# Tuning an antibody against a nucleotidyl transferase domain protein

The starting design is an antibody Fv modelled on a polymerase nucleotidyl transferase domain-containing protein from Betaproteobacteria. Its heavy chain (HC) lays CDR-H2 against the target's first helix, while CDR-H3 and the light chain (LC) meet the C-terminal stretch and neighbouring loops.

Target: MGTLDTLHSKRKEILDTAARHGARNVRVFGSVARGSDTDESDIDLLVEFEPDRSLYDLVGLQLDIESLLGRRADVVTEGSLSTYLRERVLAEAFPL

Starting design: VH: QVQLQQSGAELVKPGASVKLSCKASGYTSTNHMMYWVKQRPGQGLEWIGEIYLSSGYTNFNEKFKSKATLTVDKSSSTAYMQLSSLTSEDSAVYYCTRGIHFEYWGQGTLVTVSA VL: DIQMTQSPASLSVSVGETVTITCRASENVGLSVAWYQQKQGKSPQLLVYATSKLADGVPSRFSGSGSGTQYSLKINSLQSEDFGSYYCQHTYQFPLTFGGGTKLEIK

This is the structural model for those sequences.
């Protein structure tokens, strides 16, 4: 079962977890979005936080996603990306 | 390169159902979503929903959730869309597309609902 | 749902002119905007994705720009093959929605 299939099977749980941390508009990027992922690949998620959320919420969301999926995850925001990475990430990201 | 071949035009009566097909050929290195798009004259393009060809996972625009059913036959790489309880509002060209940026489009299938 | 309001609805121009088509999103769509060209009787074709990235094979006379809620497609030095309809689309969140279209006609 591929990584994207795993994300689809847990879609509601992922979105509910994001909402608990004040995050919305969950998107997939990186090797999973490109279809070049392996079972050892990190799961890369792009999210948008409510105003006045902190790095505490980002780290908490990342840890909860890792617990839910049993795999390493990177959770980022548009603002946390360097200018040159932002364009690449946004070009390949798609909503979950 | 990916090619999408859609089934031929349909002329159907109100209240009937129709099943459209979209056969994918050519290769990507990945399992991608197949999307369906409706185009009525004067109303532009509407996203109907998506199906992941490897698993049959679906996600719909709420507007079409009771109208459209998406399925896949993985062995033939063919996706299907069934439209139910047809009305004149369903008369349109229906496209299948692939790629996260809708890079690949089928030729479209004209559905005409006429008494 | 995010609405994409596209303008103008139609435009009459001559070969060689420069055209700008705009698309306003009802909320921030974070550069997740694509543009499509559809010639009469044909399927749409991708021109631009991620606001400003040209799809493979698209001539450099096409360019996209924008941020937040305001996005544009620019066509420099129009060619005869550029006449047709143009659509913007966001891919920021579900449902994915398209603009109402711009019909580009020869003057």
């Amino acid at each position: 079962m591929g990584t994207l299939d795993t994300l689809h099977s847990k879609r509601k749980e992922i979105l509910d977890t994001a909402a608990r941390h004040g995050a919305r508009n969950v998107r997939v990027f990186g090797s999973v979005a490109r279809g070049s992922d392996t079972d050892e690949s990190d799961i890369d998620l792009l999210v948008e936080f409510e105003p006045d959320r902190s790095l505490y919420d980002l780290v908490g969301l990342q840890l909860d996603i890792e617990s839910l999926l049993g795999r390493r995850a990177d959770v980022v925001t548009e603002g946390s990306l360097s200018t040159y990475l932002r364009e690449r990430v946004l070009a390949e990201a798609f909503p979950l | 390169q990916v090619q999408l071949q859609q089934s031929g035009a349909e002329l159907v009566k109100p209240g009937a159902s129709v099943k459209l097909s979209c056969k994918a050929s050519g290769y990507t290195s990945t399992n991608h979503m197949m999307y369906w798009v409706k185009q009525r004259p004067g109303q532009g393009l509407e996203w109907i929903g998506e199906i992941y060809l490897s698993s049959g996972y679906t996600n719909f625009n709420e507007k079409f959730k009771s109208k459209a059913t998406l399925t896949v036959d993985k062995s033939s790489s063919t996706a299907y869309m069934q439209l139910s309880s047809l009305t004149s509002e369903d008369s349109a060209v229906y496209y299948c597309t692939r790629g996260i940026h809708f890079e690949y489009w089928g030729q479209g299938t004209l559905v005409t609902v006429s008494a | 749902d995010i609405q994409m309001t596209q303008s103008p609805a139609s435009l009459s121009v001559s070969v060689g002119e420069t055209v700008t088509i705009t698309c306003r999103a009802s909320e921030n769509v974070g550069l997740s905007v694509a543009w499509y060209q559809q010639k009469q009787g044909k399927s749409p074709q991708l021109l631009v994705y991620a606001t400003s990235k040209l799809a493979d094979g698209v001539p450099s006379r096409f360019s996209g720009s924008g941020s937040g809620t305001q996005y544009s497609l620019k066509i420099n030095s129009l060619q005869s093959e550029d006449f047709g309809s143009y659509y913007c689309q966001h891919t920021y969140q579900f449902p994915l929605t398209f603009g109402g279209g711009t019909k580009l006609e020869i003057k």

Numbering is sequential along each chain, not by an antibody scheme. Binder residues carry HC or LC, and unprefixed residues belong to the target. All structures and binding effects here are predicted rather than measured. Each step mutates the best design so far, called the reference.

## CDR-L3 and the C-terminal helix

Step 1 is LC Y92R + LC Q93N. The tyrosine hydrogen-bonds to N25 and E48 and lies against R27, while the glutamine touches N25. Against the reference, the pair is predicted to lose on binding. No reliable pose emerges, but arginine may sit poorly beside the positive R27.

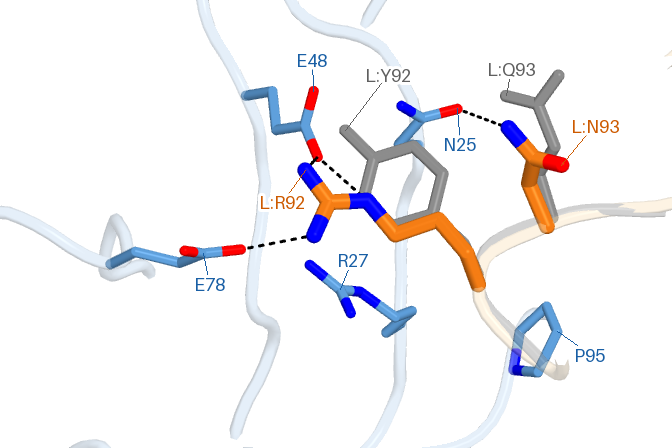
LC Y92R + LC Q93N near N25, R27 and E48, with old side chains gray, new ones orange and target residues blue. Throughout, dashed lines are the polar contacts of just the one model drawn; the description keeps to bonds found in a majority of the models.

Step 2, HC H101N + LC G30W, replaces a histidine bonded to the A91 backbone and a glycine grazing E78 and L90. With both installed, the antibody is predicted to be a far inferior binder. Its placement is uncertain; a lost hydrogen bond or tryptophan's bulk could be responsible.

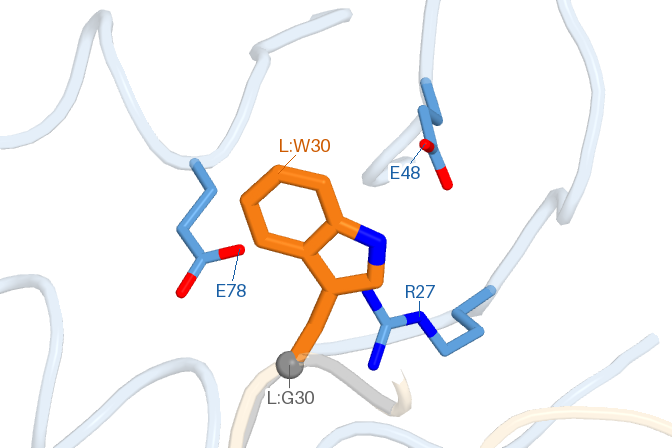
LC G30W, overlaid on the reference pose, near R27, E48 and E78.

Step 3 is LC A50V + LC L96N. The alanine rests on A91, and the leucine just reaches P95. Predicted verdict: loss. The pose is unresolved, though valine may crowd the helix, or asparagine may disturb a nonpolar spot.

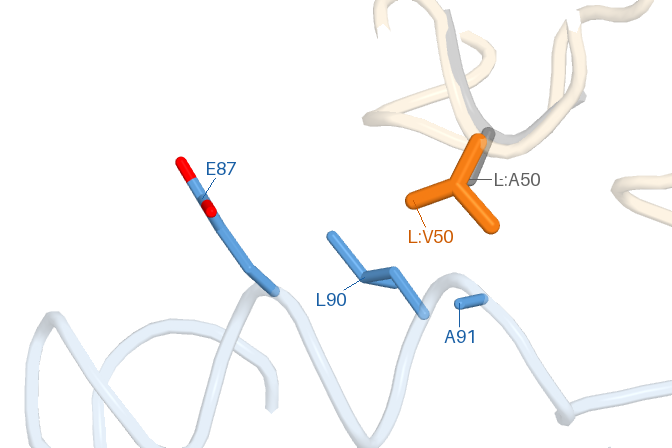
LC A50V, overlaid on the reference pose, near E87, L90 and A91.

Step 4, LC G30D + LC Y92H, revisits the glycine near E78 and the tyrosine spanning N25, R27 and E48. This pair is predicted to bind less well than the reference. Without a dependable pose, repulsion from E78 and histidine's shorter reach are only candidate explanations.

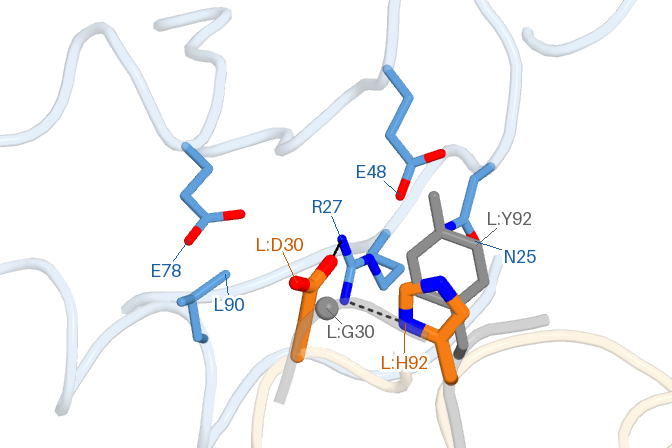
LC G30D + LC Y92H near N25, R27, E48 and E78.

## The first helix and the light-chain edge

Step 5, HC Y57Q, replaces a ring that lies against H8 and R11 and hydrogen-bonds to the latter. With glutamine installed, an inferior binder is expected. No trustworthy pose is available, but glutamine can still form hydrogen bonds, so the missing ring is the likelier cause.

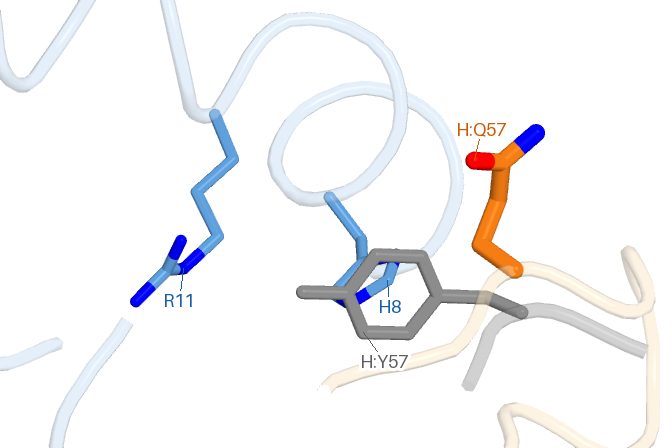
HC Y57Q beside H8 and R11.

Step 6 is HC S54D + LC Q93L. The serine hydrogen-bonds to D5, and the glutamine touches N25. Computed verdict: loss. The new contacts are uncertain; aspartate may repel D5, and leucine may suit its polar surroundings poorly.

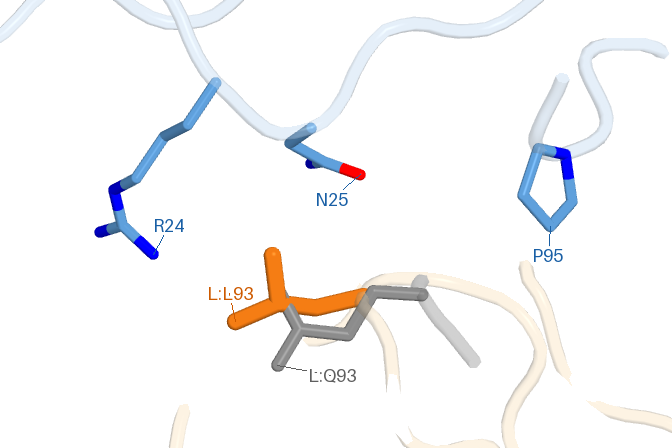
LC Q93L near R24, N25 and P95.

Step 7, HC Y52L + HC S55Y, changes a tyrosine covering L4, D5 and H8 and a serine bonded to D5. Against the reference, it is expected to lose heavily on binding. The pose is unsettled, but leucine may be a poor substitute for the ring's broad face.

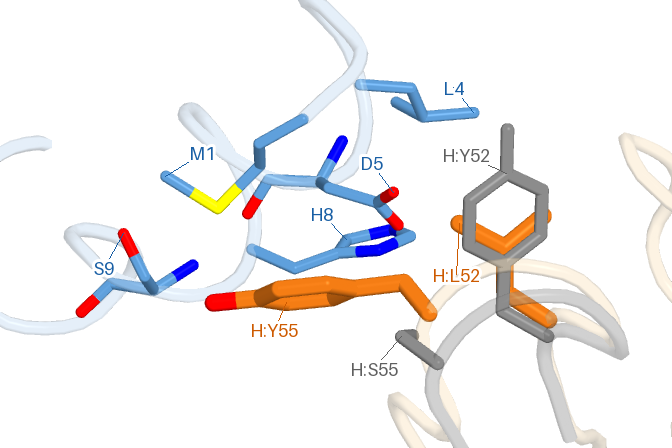
HC Y52L + HC S55Y, overlaid on the reference pose, near L4, D5 and H8.

Step 8, HC Y52F + LC Y92R, alters the tyrosine on L4, D5 and H8 and the one on N25, R27 and E48. The result is predicted to be an inferior binder, with no clear pose. Sharing LC Y92R with step 1 casts suspicion on arginine, without clearing phenylalanine.

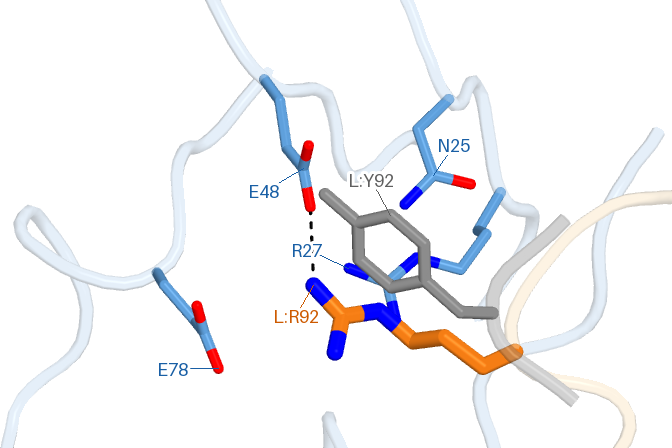
LC Y92R near N25, R27 and E48.

## CDR-H1 and the central surface

Step 9 is HC S29F + LC T91I. The serine has no steady target contact, and the threonine only brushes P95. Predicted verdict: loss. With the new pose uncertain, contacts offer no explanation; larger side chains might distort their own loops.

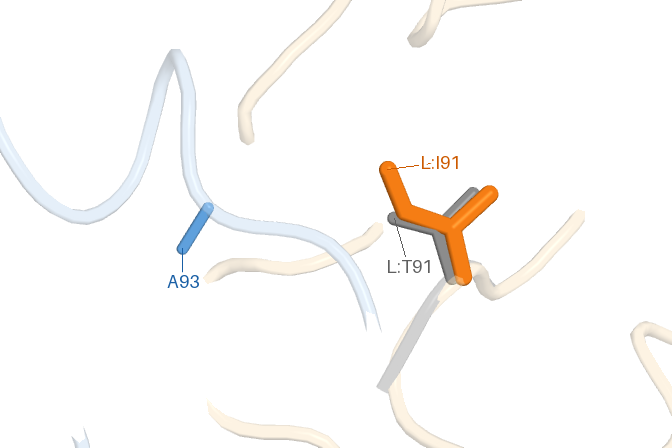
LC T91I near A93.

Step 10, HC M33Q, replaces a methionine resting on H8. Against the reference, it is predicted to win on binding by a wide margin, and it is carried forward. Glutamine only grazes F94, while D5 loses its contact with HC Y52 and its hydrogen bonds to HC S54 and HC S55. These contacts do not explain the gain. Perhaps the polar side chain lets the heavy chain settle more comfortably against the target.

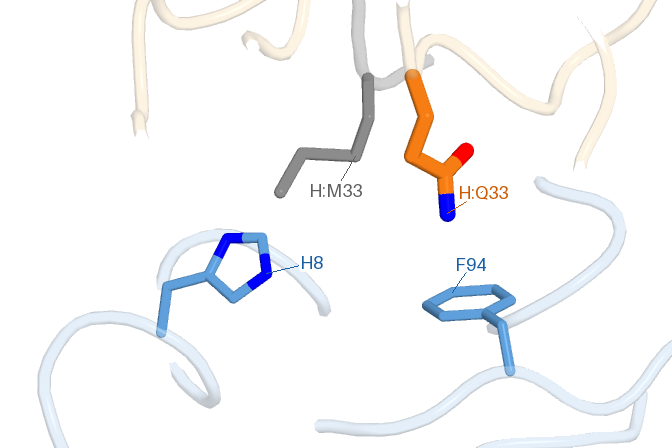
HC M33Q near H8 and F94.

## The heavy chain around H8 and F94

Step 11 is HC S55D + HC Y57F. The serine now scarcely reaches D5, and the tyrosine rests on H8. With both installed, the antibody is predicted to be a superior binder and becomes the reference. Aspartate hydrogen-bonds to H8, and phenylalanine covers H8 and R11. Hydrogen bonds also appear between HC N59 and R11 and between the LC Y92 backbone and N25. Together these may outweigh placing aspartate against the like-charged D5, though neither mutation can be credited alone.

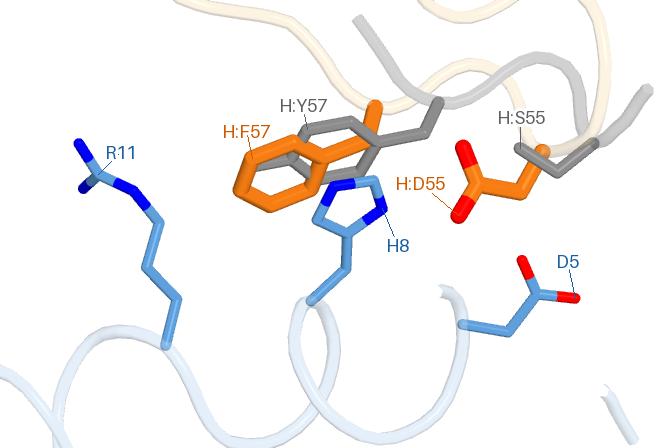
HC S55D + HC Y57F beside D5, H8 and R11.

Step 12, HC Q33V + HC H101F, replaces the glutamine brushing F94 and the histidine bonded to the A91 backbone. Computed verdict: large loss. No firm pose results. Neither new side chain can hydrogen-bond, and the parallel with step 2 suggests that the histidine matters.

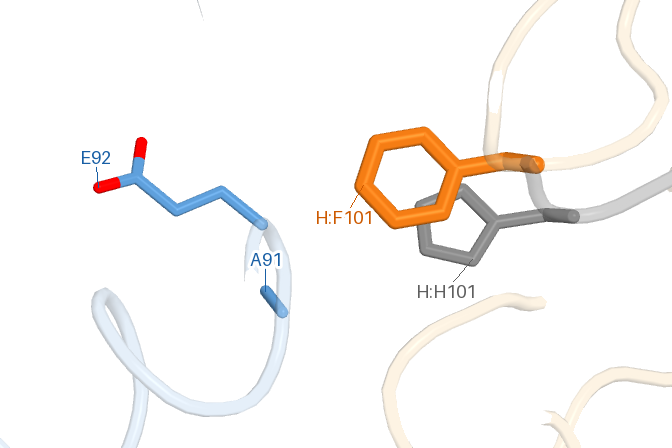
HC H101F near A91 and E92.

Step 13, HC Y52I, changes the ring now spanning L4, H8 and F94. Against the reference, it is predicted to lose badly on binding. Isoleucine keeps only H8, the pose shifts, and the hydrogen bonds gained in step 11 disappear. The ring appears to brace the wider interface by bridging the target's two ends.

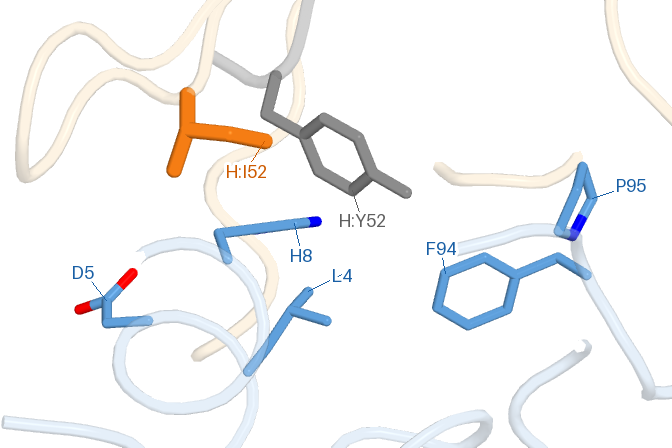
HC Y52I near L4, H8 and F94.

Step 14 is HC T30H + HC D55Y. The threonine touches R34 and G35 and bonds to the R34 backbone; the aspartate touches D5 and bonds to H8. With these installed, a roughly equivalent binder is expected, so the reference stays. Histidine bonds to the G35 backbone, while tyrosine keeps the H8 bond and lies against L4, D5 and H8. Relief of charge repulsion may be offset by loss of the LC Y92 backbone bond to N25.

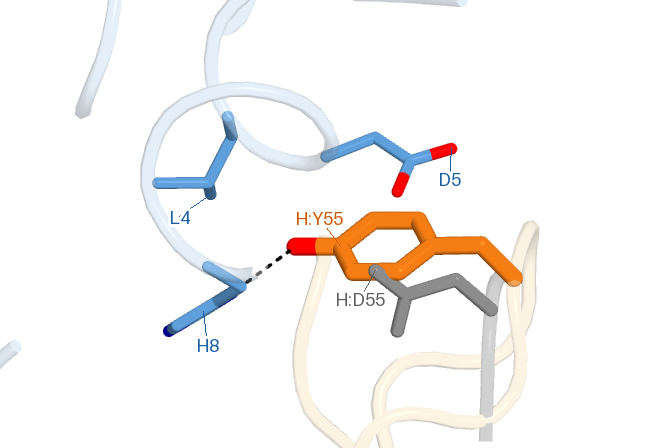
HC D55Y beside L4, D5 and H8.

## CDR-H2 and CDR-L3

Step 15 is HC S54R + LC Y92E. The serine no longer has a steady contact, whereas the tyrosine engages N25, R27 and E48. Predicted verdict: large loss. The geometry is uncertain, but glutamate gives up the ring and may repel E48; arginine could also contribute.

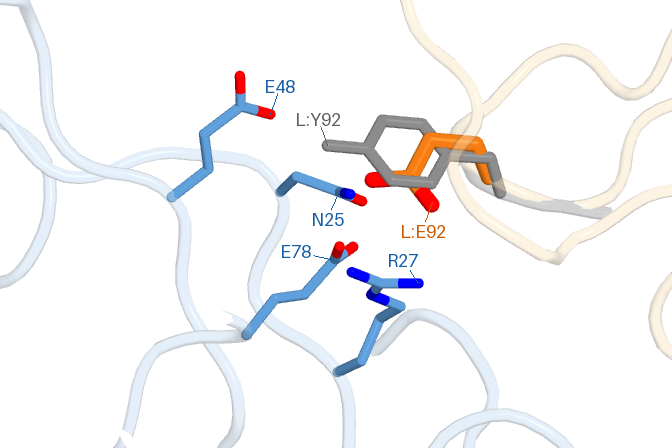
LC Y92E, overlaid on the reference pose, near N25, R27 and E48.

Step 16, HC Y52Q, puts a polar side chain in place of the ring on L4, H8 and F94. The variant is expected to bind far less well than the reference. Glutamine merely skims D5 and H8, and the step 11 hydrogen bonds vanish again. Neither polar nor aliphatic replacements seem able to supply the ring's shape.

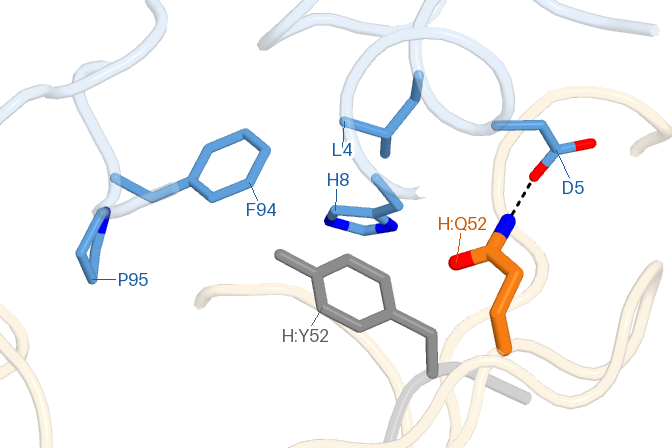
HC Y52Q near L4, D5, H8 and F94.

Step 17, HC F57L, exchanges the ring on H8 and R11. With leucine installed, the model predicts an inferior binder. Leucine keeps H8 but loses R11, and HC D55 no longer rests against D5. Together with step 5, this suggests that spanning H8 and R11 takes an aromatic face.

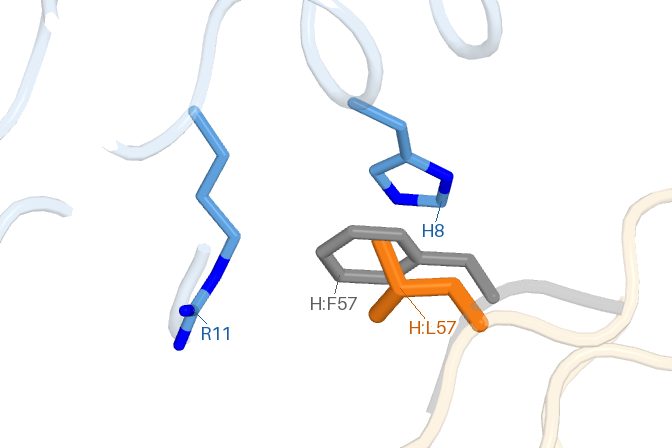
HC F57L beside H8 and R11.

## CDR-H1 beside A33

Step 18 is HC N31Y + HC H32D. The asparagine just reaches A33, and the histidine has no steady target contact. Computed verdict: gain, and both mutations are kept. Tyrosine settles against A33, E92 and F94 and hydrogen-bonds to the E92 backbone. Filling this surface plausibly helps, although the aspartate, still without a steady contact, could act through loop shape or charge.

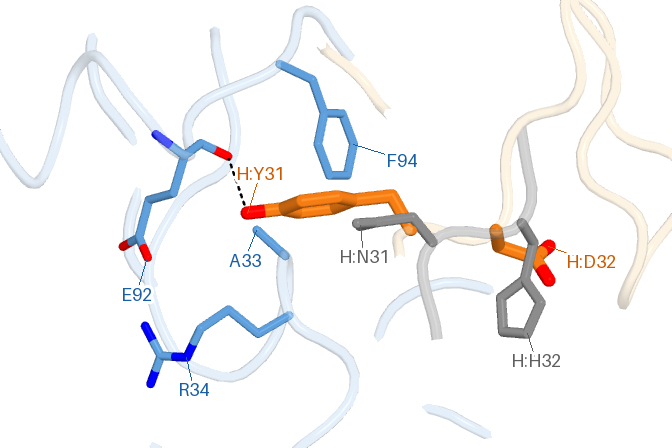
HC N31Y + HC H32D near A33, R34, E92 and F94.

## The whole interface

The best design carries HC N31Y + HC H32D + HC M33Q + HC S55D + HC Y57F, with its light chain unchanged. It is predicted to bind far better than the start, through a confidently modelled interface.

Final design: VH: QVQLQQSGAELVKPGASVKLSCKASGYTSTYDQMYWVKQRPGQGLEWIGEIYLSDGFTNFNEKFKSKATLTVDKSSSTAYMQLSSLTSEDSAVYYCTRGIHFEYWGQGTLVTVSA VL: DIQMTQSPASLSVSVGETVTITCRASENVGLSVAWYQQKQGKSPQLLVYATSKLADGVPSRFSGSGSGTQYSLKINSLQSEDFGSYYCQHTYQFPLTFGGGTKLEIK

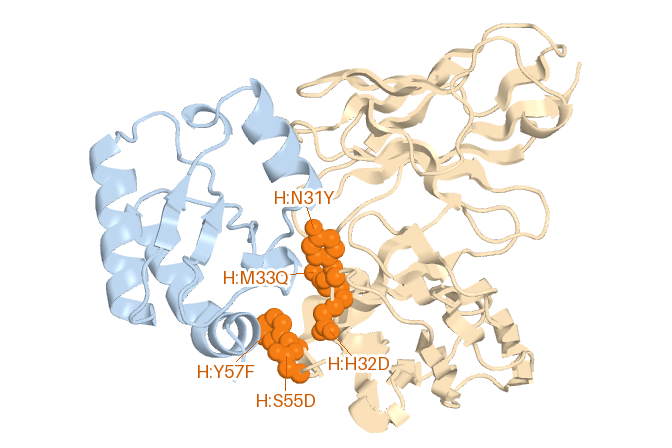
The final complex, with the target pale blue, the binder pale orange and side chains that differ from the start as orange spheres.

The predictions favor aromatic rings at the main contacts: HC Y52 across L4, H8 and F94; HC F57 on H8 and R11; HC Y31 over A33, E92 and F94; and LC Y92 among N25, R27 and E48. Evidence for the last two comes only from paired mutations.

Between the rings, the predictions favor glutamine over methionine at HC 33 and a hydrogen-bond partner for H8 at HC 55, where aspartate or tyrosine can serve. More tentatively, they support keeping HC H101 bonded to the A91 backbone and leaving LC 30 and LC 50 small. The changes to avoid are removing the rings at HC 52 or HC 57 and, less certainly, putting a charged side chain at LC 92.